Mutating a nanobody against a Flavobacteriaceae cupin

The target was a cupin from Flavobacteriaceae: MSQNSSNQLFFLADEMQWEIASTGVLRQLTGFDDRVMMVNVRFKEGAIGPMHKHTHTQLTYVAEGKFEVTIESDTCVLKKGDSFQVPSNSLHGVLCIEEGILIDVFSPMRADFIK

The starting nanobody, numbered sequentially along its chain, was: EVQLVESGGGLVQPGGSLRLSCAASGFTFSFYPMSWVRQAPGKGLEWIGRIYISGYTSYNPSLKSLVTISRDNSKNTLYLQMNSLRAEDTATYYCARINLLGPDGGDIWGQGTTVTVSS

Predicted starting complex, target first:
Amino acid sequence: MSQNSSNQLFFLADEMQWEIASTGVLRQLTGFDDRVMMVNVRFKEGAIGPMHKHTHTQLTYVAEGKFEVTIESDTCVLKKGDSFQVPSNSLHGVLCIEEGILIDVFSPMRADFIK
Amino acid sequence: EVQLVESGGGLVQPGGSLRLSCAASGFTFSFYPMSWVRQAPGKGLEWIGRIYISGYTSYNPSLKSLVTISRDNSKNTLYLQMNSLRAEDTATYYCARINLLGPDGGDIWGQGTTVTVSS
Repeated sequence: MSQNSSNQLFFLADEMQWEIASTGVLRQLTGFDDRVMMVNVRFKEGAIGPMHKHTHTQLTYVAEGKFEVTIESDTCVLKKGDSFQVPSNSLHGVLCIEEGILIDVFSPMRADFIK
Repeated sequence: EVQLVESGGGLVQPGGSLRLSCAASGFTFSFYPMSWVRQAPGKGLEWIGRIYISGYTSYNPSLKSLVTISRDNSKNTLYLQMNSLRAEDTATYYCARINLLGPDGGDIWGQGTTVTVSS
């Protein structure tokens, strides 16, 4: 099965694995369908989520840590409990100040993250 | 052309203080995080610290009490204040621009300025 979200309703932290996304950045898919996807992303201190863009609208919640987030030309430092929105095709990136976790939600799903 | 030029190095006595400058040109300075790195004679590179776009700073824990990084975006200048200097702080000091398109490290480096701590 290349995907298992249709059969899985609960995603338990103790049972899930982290995969390397880039240097100092781990990614963990949770639930998704064609319309929406949730992804946990763990950053080591100093790790960079490079500036990039995608058609998917993104909402991100800072679950842990502290991040400098840039969206186009706007930059803000966010901490646990804060969130941000990335409109479609907006250039964005993050710099991890204190090790933490971002919860990314995409609509539609990031099909490129599957498999 | 993108340039970083360090200045302010020289001879200083142990216990002294020194402020280094890094003049940036050829790019929008305020859009980039910046770093300071040093290399003592015959040694590898040692990271000193980073200043983020927001002005937040992170330091090498072993140097945190001795150094302060700041920036003045209106002058396109990065600073390194060093206090209580010791002989082991003798090194060439480099500023670097952090690559926003890659995971980490500096993509543009200055030529360095040499600090010698000696009586």

All structures and effects on binding described here were computed, so they are plausible guesses rather than measurements.

The first mutant of the nanobody, p.Ser54Asp + p.Asp104Leu, had far lower predicted affinity than the start. Ser54 in CDR2 had hydrogen-bonded to target Glu68 through both backbone and side chain, while Asp104 in CDR3 had only grazed target Ile48. The mutant could not be placed reliably on the cupin. An aspartate beside a glutamate may have caused charge repulsion, but the effects of the two mutations could not be separated.

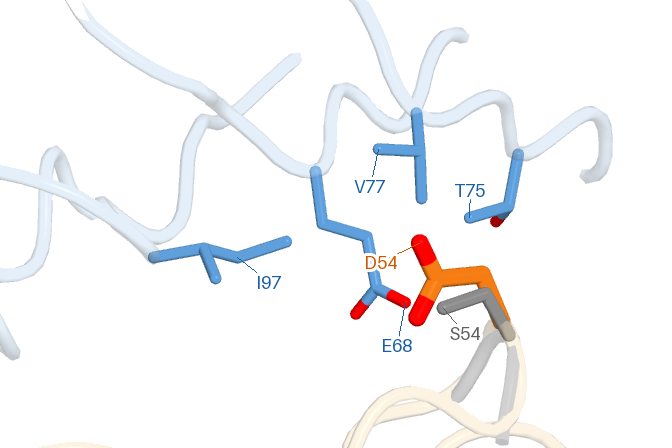
The p.Ser54Asp mutation laid onto the starting pose, with the old side chain in gray, the new one in orange and target Glu68, Thr75, Val77 and Ile97 in blue. Dashes in these pictures mark polar contacts in a single prediction; the discussion ignores those that don't recur across predictions.

With p.Ser54Asn + p.Tyr56Asn, predicted affinity was also much lower. Besides altering the serine, this pair replaced a CDR2 ring that had rested against target Ile97 with a short polar amide, a poor partner for a hydrocarbon side chain. No convincing complex emerged, and either change could have been responsible.

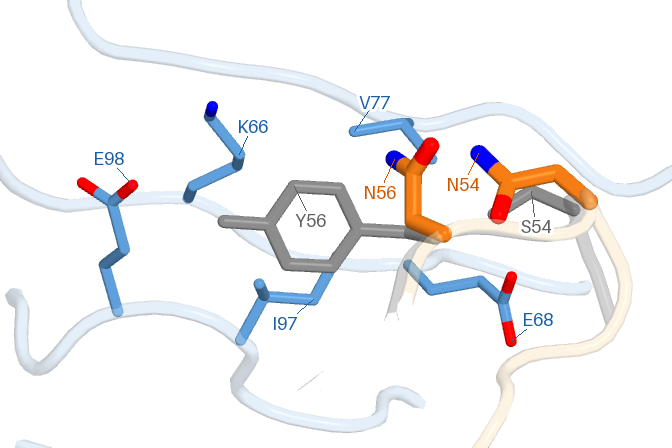
The p.Ser54Asn + p.Tyr56Asn pair laid onto the starting pose, near target Lys66, Glu68 and Ile97.

On its own, p.Ser54Gly sent predicted affinity far lower. Glycine could in principle have kept the backbone hydrogen bond to target Glu68, yet no dependable pose was found. It removes the whole side chain and makes the backbone more flexible, so the result did not show that the serine's hydroxyl was what mattered.

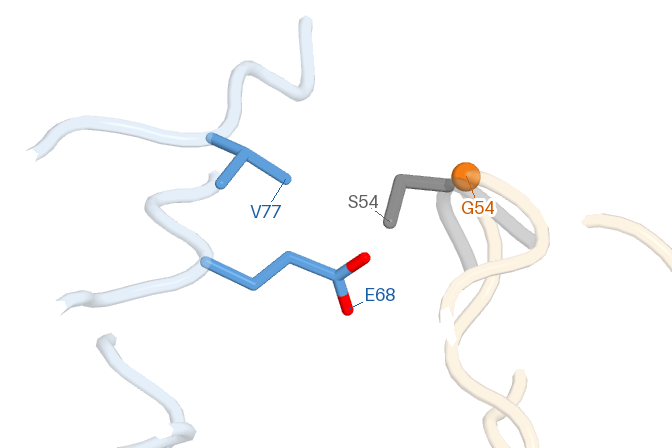
The p.Ser54Gly mutation laid onto the starting pose, beside target Glu68 and Val77.

Next came p.Tyr56Leu, whose predicted affinity was much lower than that of the start. Where tyrosine had leaned on target Ile97, leucine left the binder without a settled position. Hydrophobicity alone apparently fell short here, perhaps because the contact depended on the ring's reach and flat face.

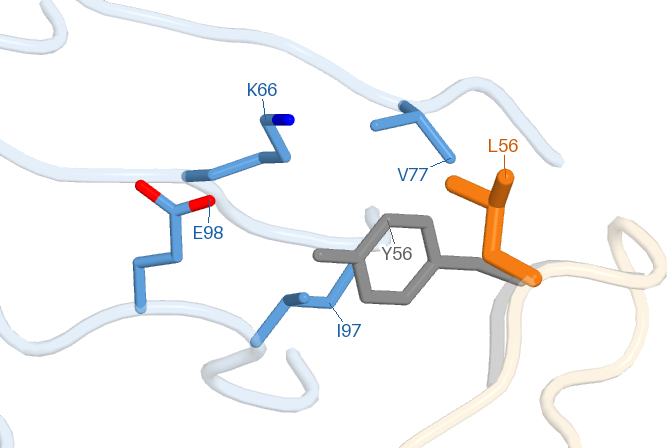
The p.Tyr56Leu mutation laid onto the starting pose, near target Lys66, Val77 and Ile97.

In CDR1, p.Phe31Lys gave higher predicted affinity. Phenylalanine had made no consistent contact with the cupin, and lysine just brushed Ser73 in a target loop. A flexible, charged side chain may have suited this polar edge better than an unused aromatic ring, though so light a touch explained little. This mutant became the current lead.

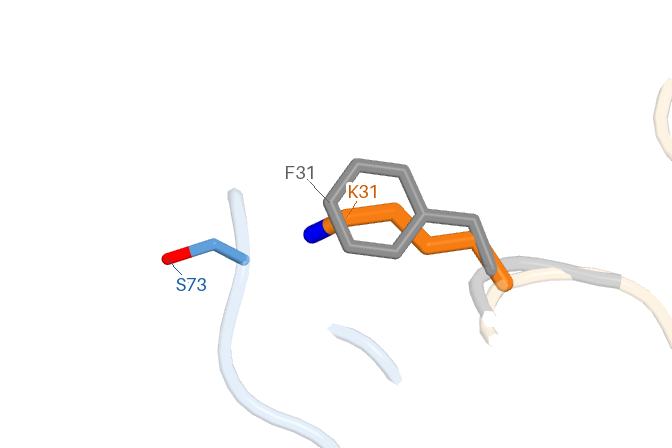
The p.Phe31Lys mutation beside target Ser73.

Adding p.Ile53His to that lead made predicted affinity far lower. Ile53 in CDR2 had nestled against target Glu68 and Thr75, with its backbone hydrogen-bonded to the glutamate. The mutant adopted a different pose, in which His53 lay against target Phe11, Met16 and Leu29 and hydrogen-bonded to the backbone of target Leu29 and Thr30. These new contacts apparently did not make up for losing the original arrangement.

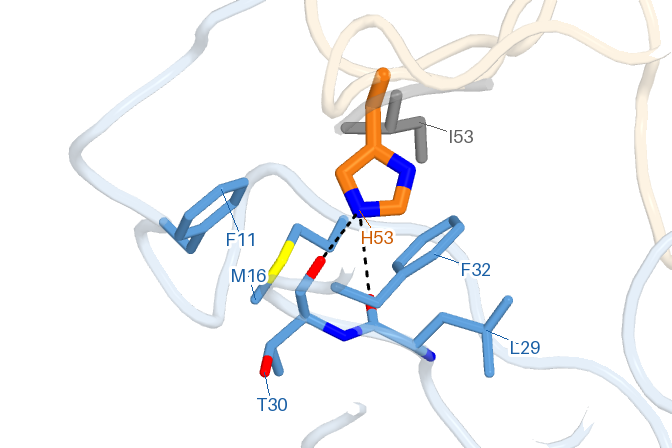
The p.Ile53His mutation with the previous binder laid onto the new pose, near target Phe11, Met16, Leu29 and Thr30.

Predicted affinity for p.Arg50Tyr + p.Tyr56Lys was much lower than for the current lead. In the lead's CDR2, Arg50 had touched target Gly46 and hydrogen-bonded to its backbone, while Tyr56 had covered target Lys66, Val77 and Ile97. The mutant had no trustworthy pose. Losing the arginine's bond, removing the ring at 56 or putting a positive charge near target Lys66 could each have contributed.

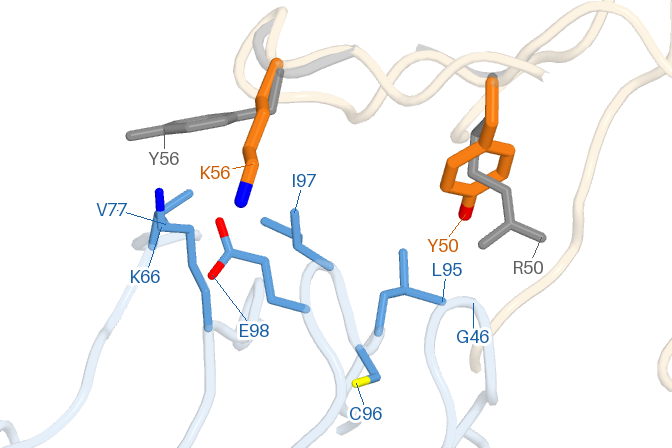
The p.Arg50Tyr + p.Tyr56Lys pair laid onto the earlier pose, near target Gly46, Lys66, Val77 and Ile97.

When p.Ser54Gly was tried again, now alongside Lys31, predicted affinity was once more far lower. The lead had both hydrogen bonds from Ser54 to target Glu68, whereas the mutant could not be positioned with confidence. The gain in CDR1 had not made glycine tolerable in CDR2.

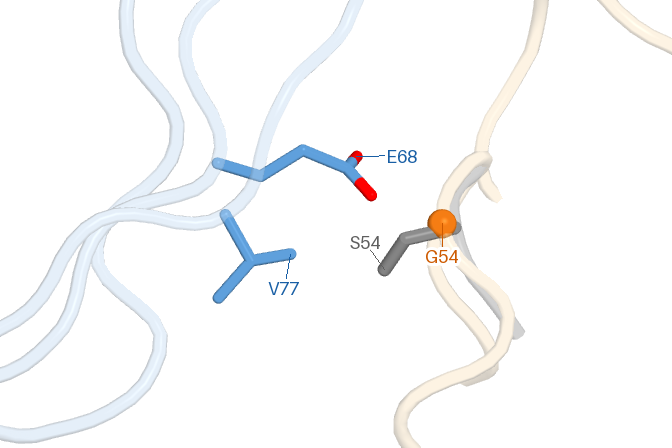
The p.Ser54Gly mutation laid onto the pose of the Lys31 design, beside target Glu68 and Val77.

The CDR3 mutation p.Leu101Tyr moved predicted affinity higher. Leucine had only skimmed target Pro50 and Met51, but tyrosine settled against the methionine. Aromatic rings pair well with methionine's polarizable sulfur, and the fuller contact probably accounted for the gain. The current lead now carried Lys31 and Tyr101.

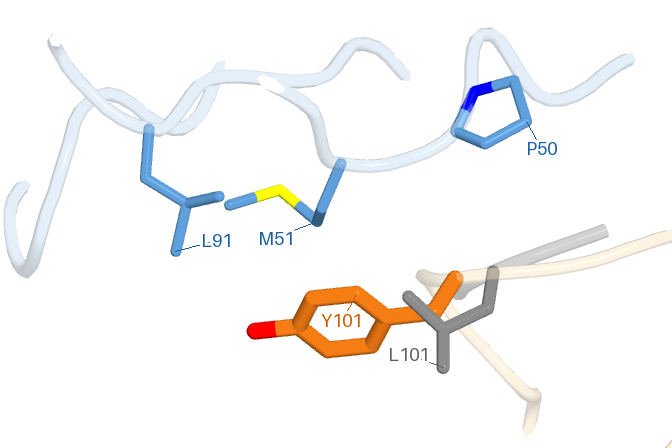
The p.Leu101Tyr mutation with target Pro50, Met51 and Leu91.

One position along, p.Gly102Leu left predicted affinity essentially unchanged. Glycine had made glancing contact with target Ile48 and Pro50, and leucine merely brushed the isoleucine. Nearby, the binder's Leu100 gained contact with target Leu95, and its Pro103 with target Pro50. That extra packing brought no net benefit, and the lead stayed as it was.

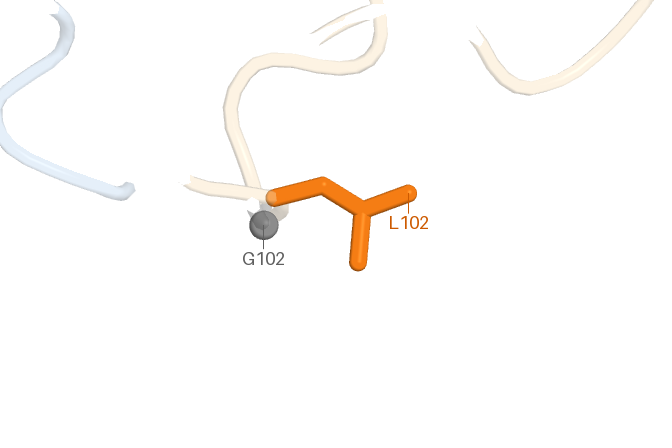
The p.Gly102Leu mutation, with no target residue close enough to be drawn.

The pair p.Lys31Ser + p.Pro33Val had lower predicted affinity. In the current lead, Lys31 had reached the backbone of target Ser73 with a hydrogen bond, but serine made no lasting contact. Pro33, also in CDR1, had sat against target Leu95, while valine only grazed that residue and target Glu68. The binder's Leu100 gained contact with target Leu95, but both CDR1 positions had loosened, and either might have explained the drop.

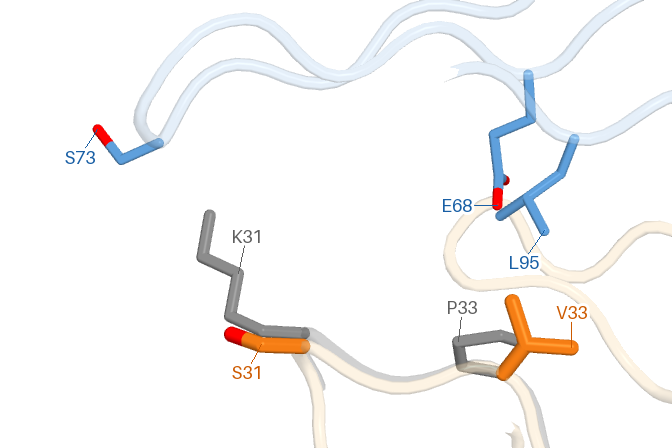
The p.Lys31Ser + p.Pro33Val pair with target Glu68, Ser73 and Leu95.

Back in CDR2, p.Tyr52Met gave far lower predicted affinity. Tyr52 had lain across target Glu68, Leu95 and Ile97 and hydrogen-bonded to the backbone of target Cys96. Methionine kept the two hydrophobic partners but lost the glutamate contact and the hydrogen bond, suggesting that covering the greasy patch was only part of the tyrosine's job.

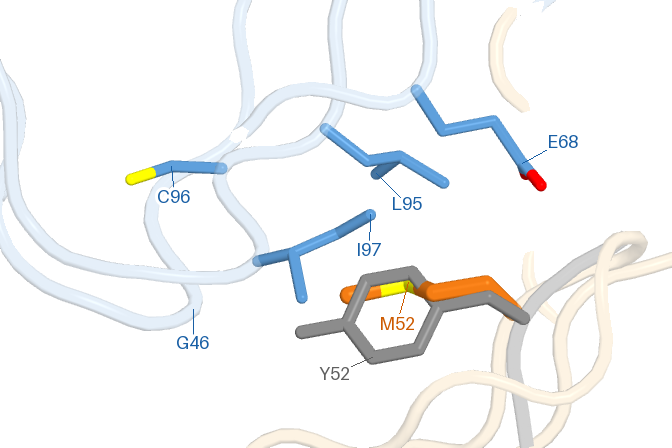
The p.Tyr52Met mutation with target Glu68, Leu95, Cys96 and Ile97.

With p.Tyr52Trp, predicted affinity was likewise much lower. Tryptophan rested on target Leu95, Cys96 and Ile97, and the binder's Leu100 picked up contact with target Leu95. Again, the hydrogen bond to the target backbone and the contact with target Glu68 were missing. A larger ring seemed unable to replace tyrosine's shape and well-placed hydroxyl.

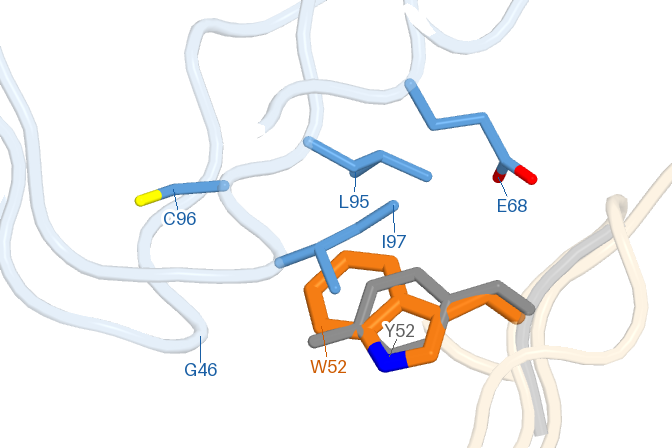
The p.Tyr52Trp mutation with target Glu68, Leu95, Cys96 and Ile97.

The neighboring mutation, p.Ile53Ala, lowered predicted affinity. Alanine preserved the backbone hydrogen bond to target Glu68 but gave up isoleucine's packing against target Glu68 and Thr75. The branched side chain therefore seemed to contribute in its own right, probably by covering the carbon-rich parts of those polar residues.

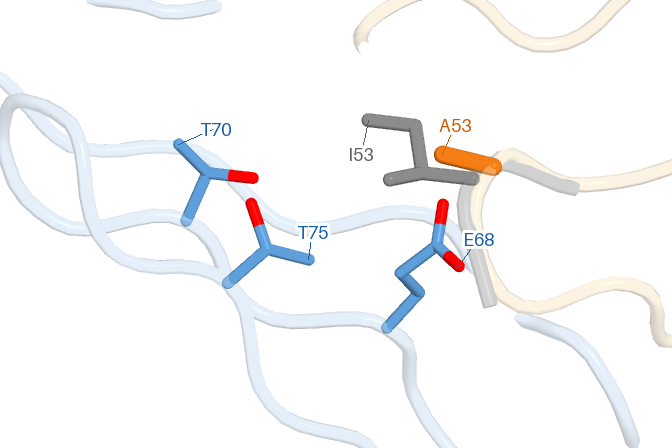
The p.Ile53Ala mutation with target Glu68, Thr70 and Thr75.

For p.Ile53Arg, predicted affinity came out far lower. Arginine kept the backbone bond and packing with target Glu68, added a salt bridge to it and hydrogen-bonded to target Thr70. However, the contact with target Thr75 disappeared, as did the bond from the binder's Lys31 to target Ser73. The contacts alone did not explain so large a drop. Immobilizing a long, charged side chain and stripping away its water may have cost more than the new bonds returned.

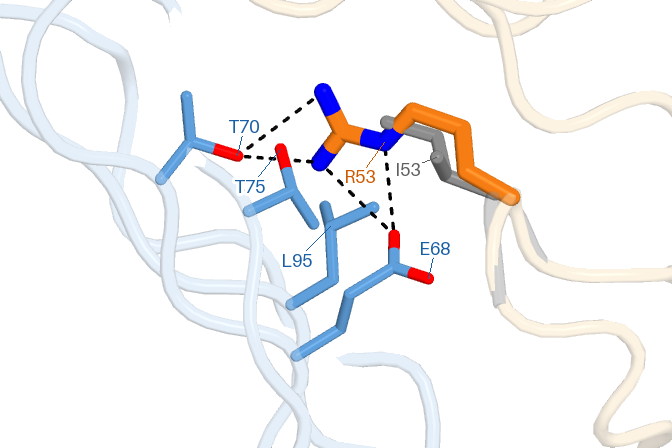
The p.Ile53Arg mutation with target Glu68, Thr70, Thr75 and Leu95.

The CDR3 pair p.Gly102Leu + p.Gly106Leu had far higher predicted affinity. Leu102 only brushed target Ile48, and position 106 had no persistent target contact before or after. The main changes lay elsewhere: the binder's Leu100 now packed against target Ile48 and Leu95, its Ser58 hydrogen-bonded to target Glu45, and its Arg50 lost the bond to the backbone of target Gly46.

Because p.Gly102Leu alone had made no real difference to the same lead, the gain pointed to Leu106, either by itself or together with Leu102. Replacing flexible glycines may have steadied CDR3 in a shape that presented Leu100 better. Both mutations joined the current lead.

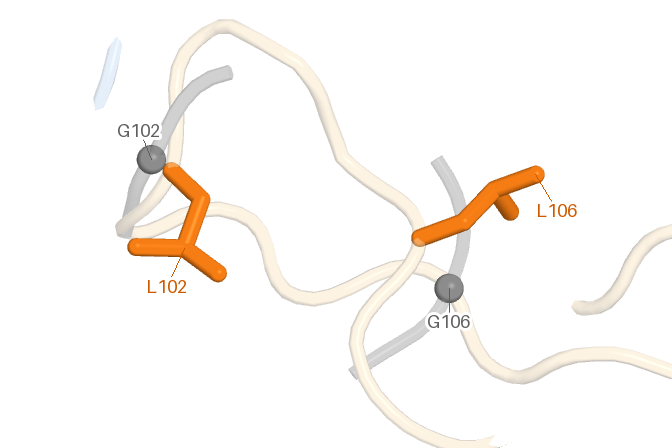
The p.Gly102Leu + p.Gly106Leu pair, with no target residue close enough to be drawn.

Against this lead, p.Ser54Ala left predicted affinity about level. Alanine lost the side-chain hydrogen bond to target Glu68 and kept the backbone one, so the hydroxyl looked dispensable, at least in this background. That suggested glycine had suffered earlier from its effect on the loop's shape or flexibility. Ser54 was retained.

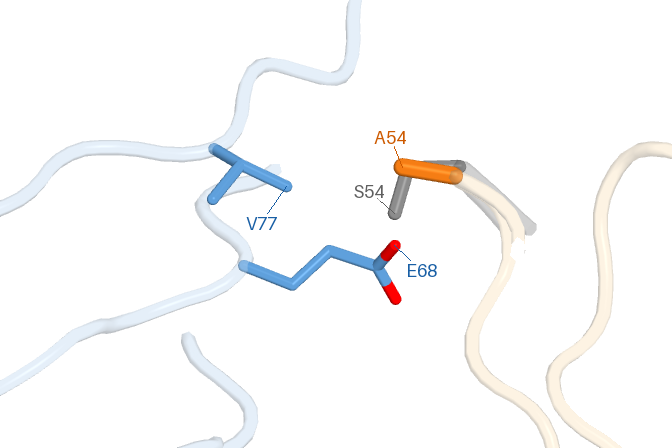
The p.Ser54Ala mutation beside target Glu68 and Val77.

Predicted affinity was much lower with p.Pro103Gly. This CDR3 proline had packed against target Pro50, whereas glycine made only faint contact with target Thr23, Ile48 and Pro50. The binder's Leu100 also lost its hold on target Ile48. Proline's rigid ring probably supplied both a contact surface and a brace for the loop.

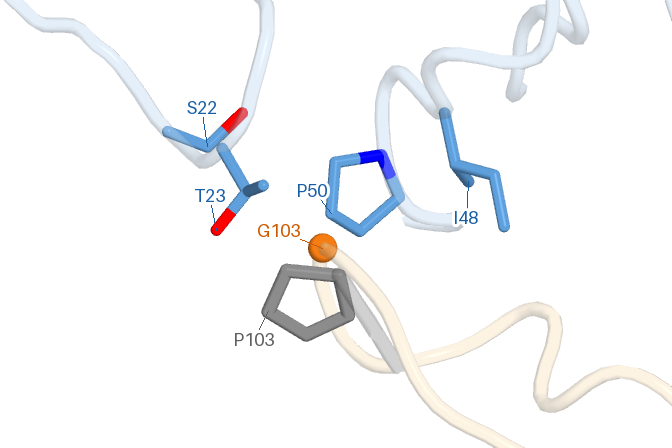
The p.Pro103Gly mutation with target Ser22, Thr23, Ile48 and Pro50.

The p.Tyr52Asp mutant showed far lower predicted affinity. In the lead, tyrosine had spanned target Glu68, Leu95, Cys96 and Ile97 and bonded to the cysteine's backbone; with aspartate, no reliable complex was modelled. A short, negative side chain was presumably ill suited to a hydrophobic patch bordered by a glutamate.

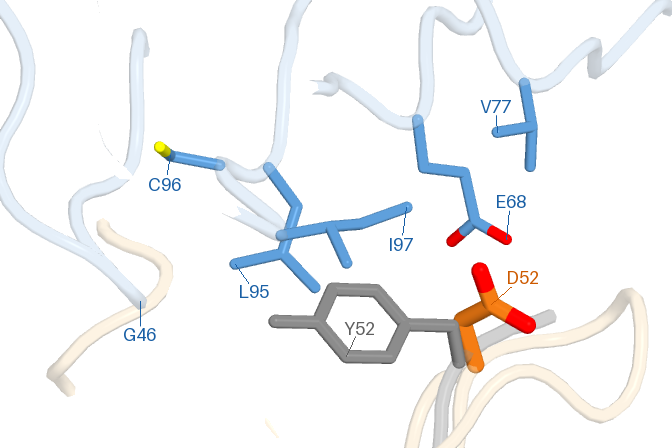
The p.Tyr52Asp mutation laid onto the earlier pose, near target Glu68, Leu95, Cys96 and Ile97.

The best design in the series carried p.Phe31Lys + p.Leu101Tyr + p.Gly102Leu + p.Gly106Leu. Its predicted affinity was far higher than that of the start, and its interface was modelled with confidence.

Its sequence was: EVQLVESGGGLVQPGGSLRLSCAASGFTFSKYPMSWVRQAPGKGLEWIGRIYISGYTSYNPSLKSLVTISRDNSKNTLYLQMNSLRAEDTATYYCARINLYLPDGLDIWGQGTTVTVSS

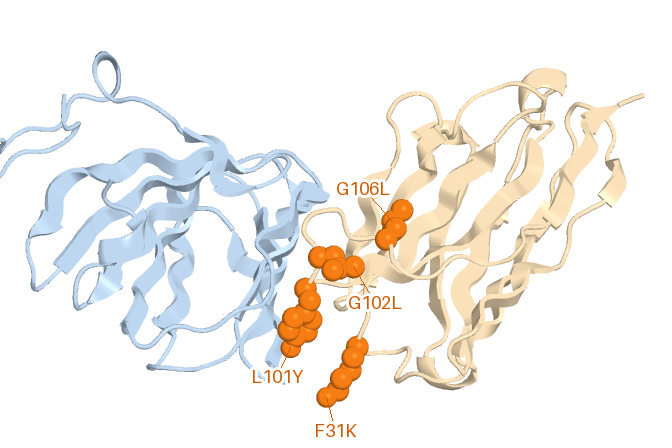
The whole final complex, with the target in pale blue, the binder in pale orange and the side chains that differ from the start as orange spheres.

Against this cupin, the predictions favored a CDR2 closely fitted to the target strands bearing Glu68, Thr75, Leu95 and Ile97. That meant tyrosine at 52 for both packing and a bond to the target backbone, branched hydrophobic isoleucine at 53, a small serine or alanine at 54, and tyrosine's ring at 56. In CDR1, they preferred lysine to phenylalanine at 31, with Pro33 resting on target Leu95.

In CDR3, they favored Leu100 against target Ile48 and Leu95, its backbone bonded to that of target Met51, along with an aromatic Tyr101 on that methionine and a rigid Pro103 on target Pro50. Leucines at 102 and 106 helped as a pair despite making almost no direct contact. The predictions argued against glycine at 54 or 103, against trading the tyrosines at 52 and 56 for merely hydrophobic side chains, and against giving up the snug fit of Ile53, even for a salt bridge.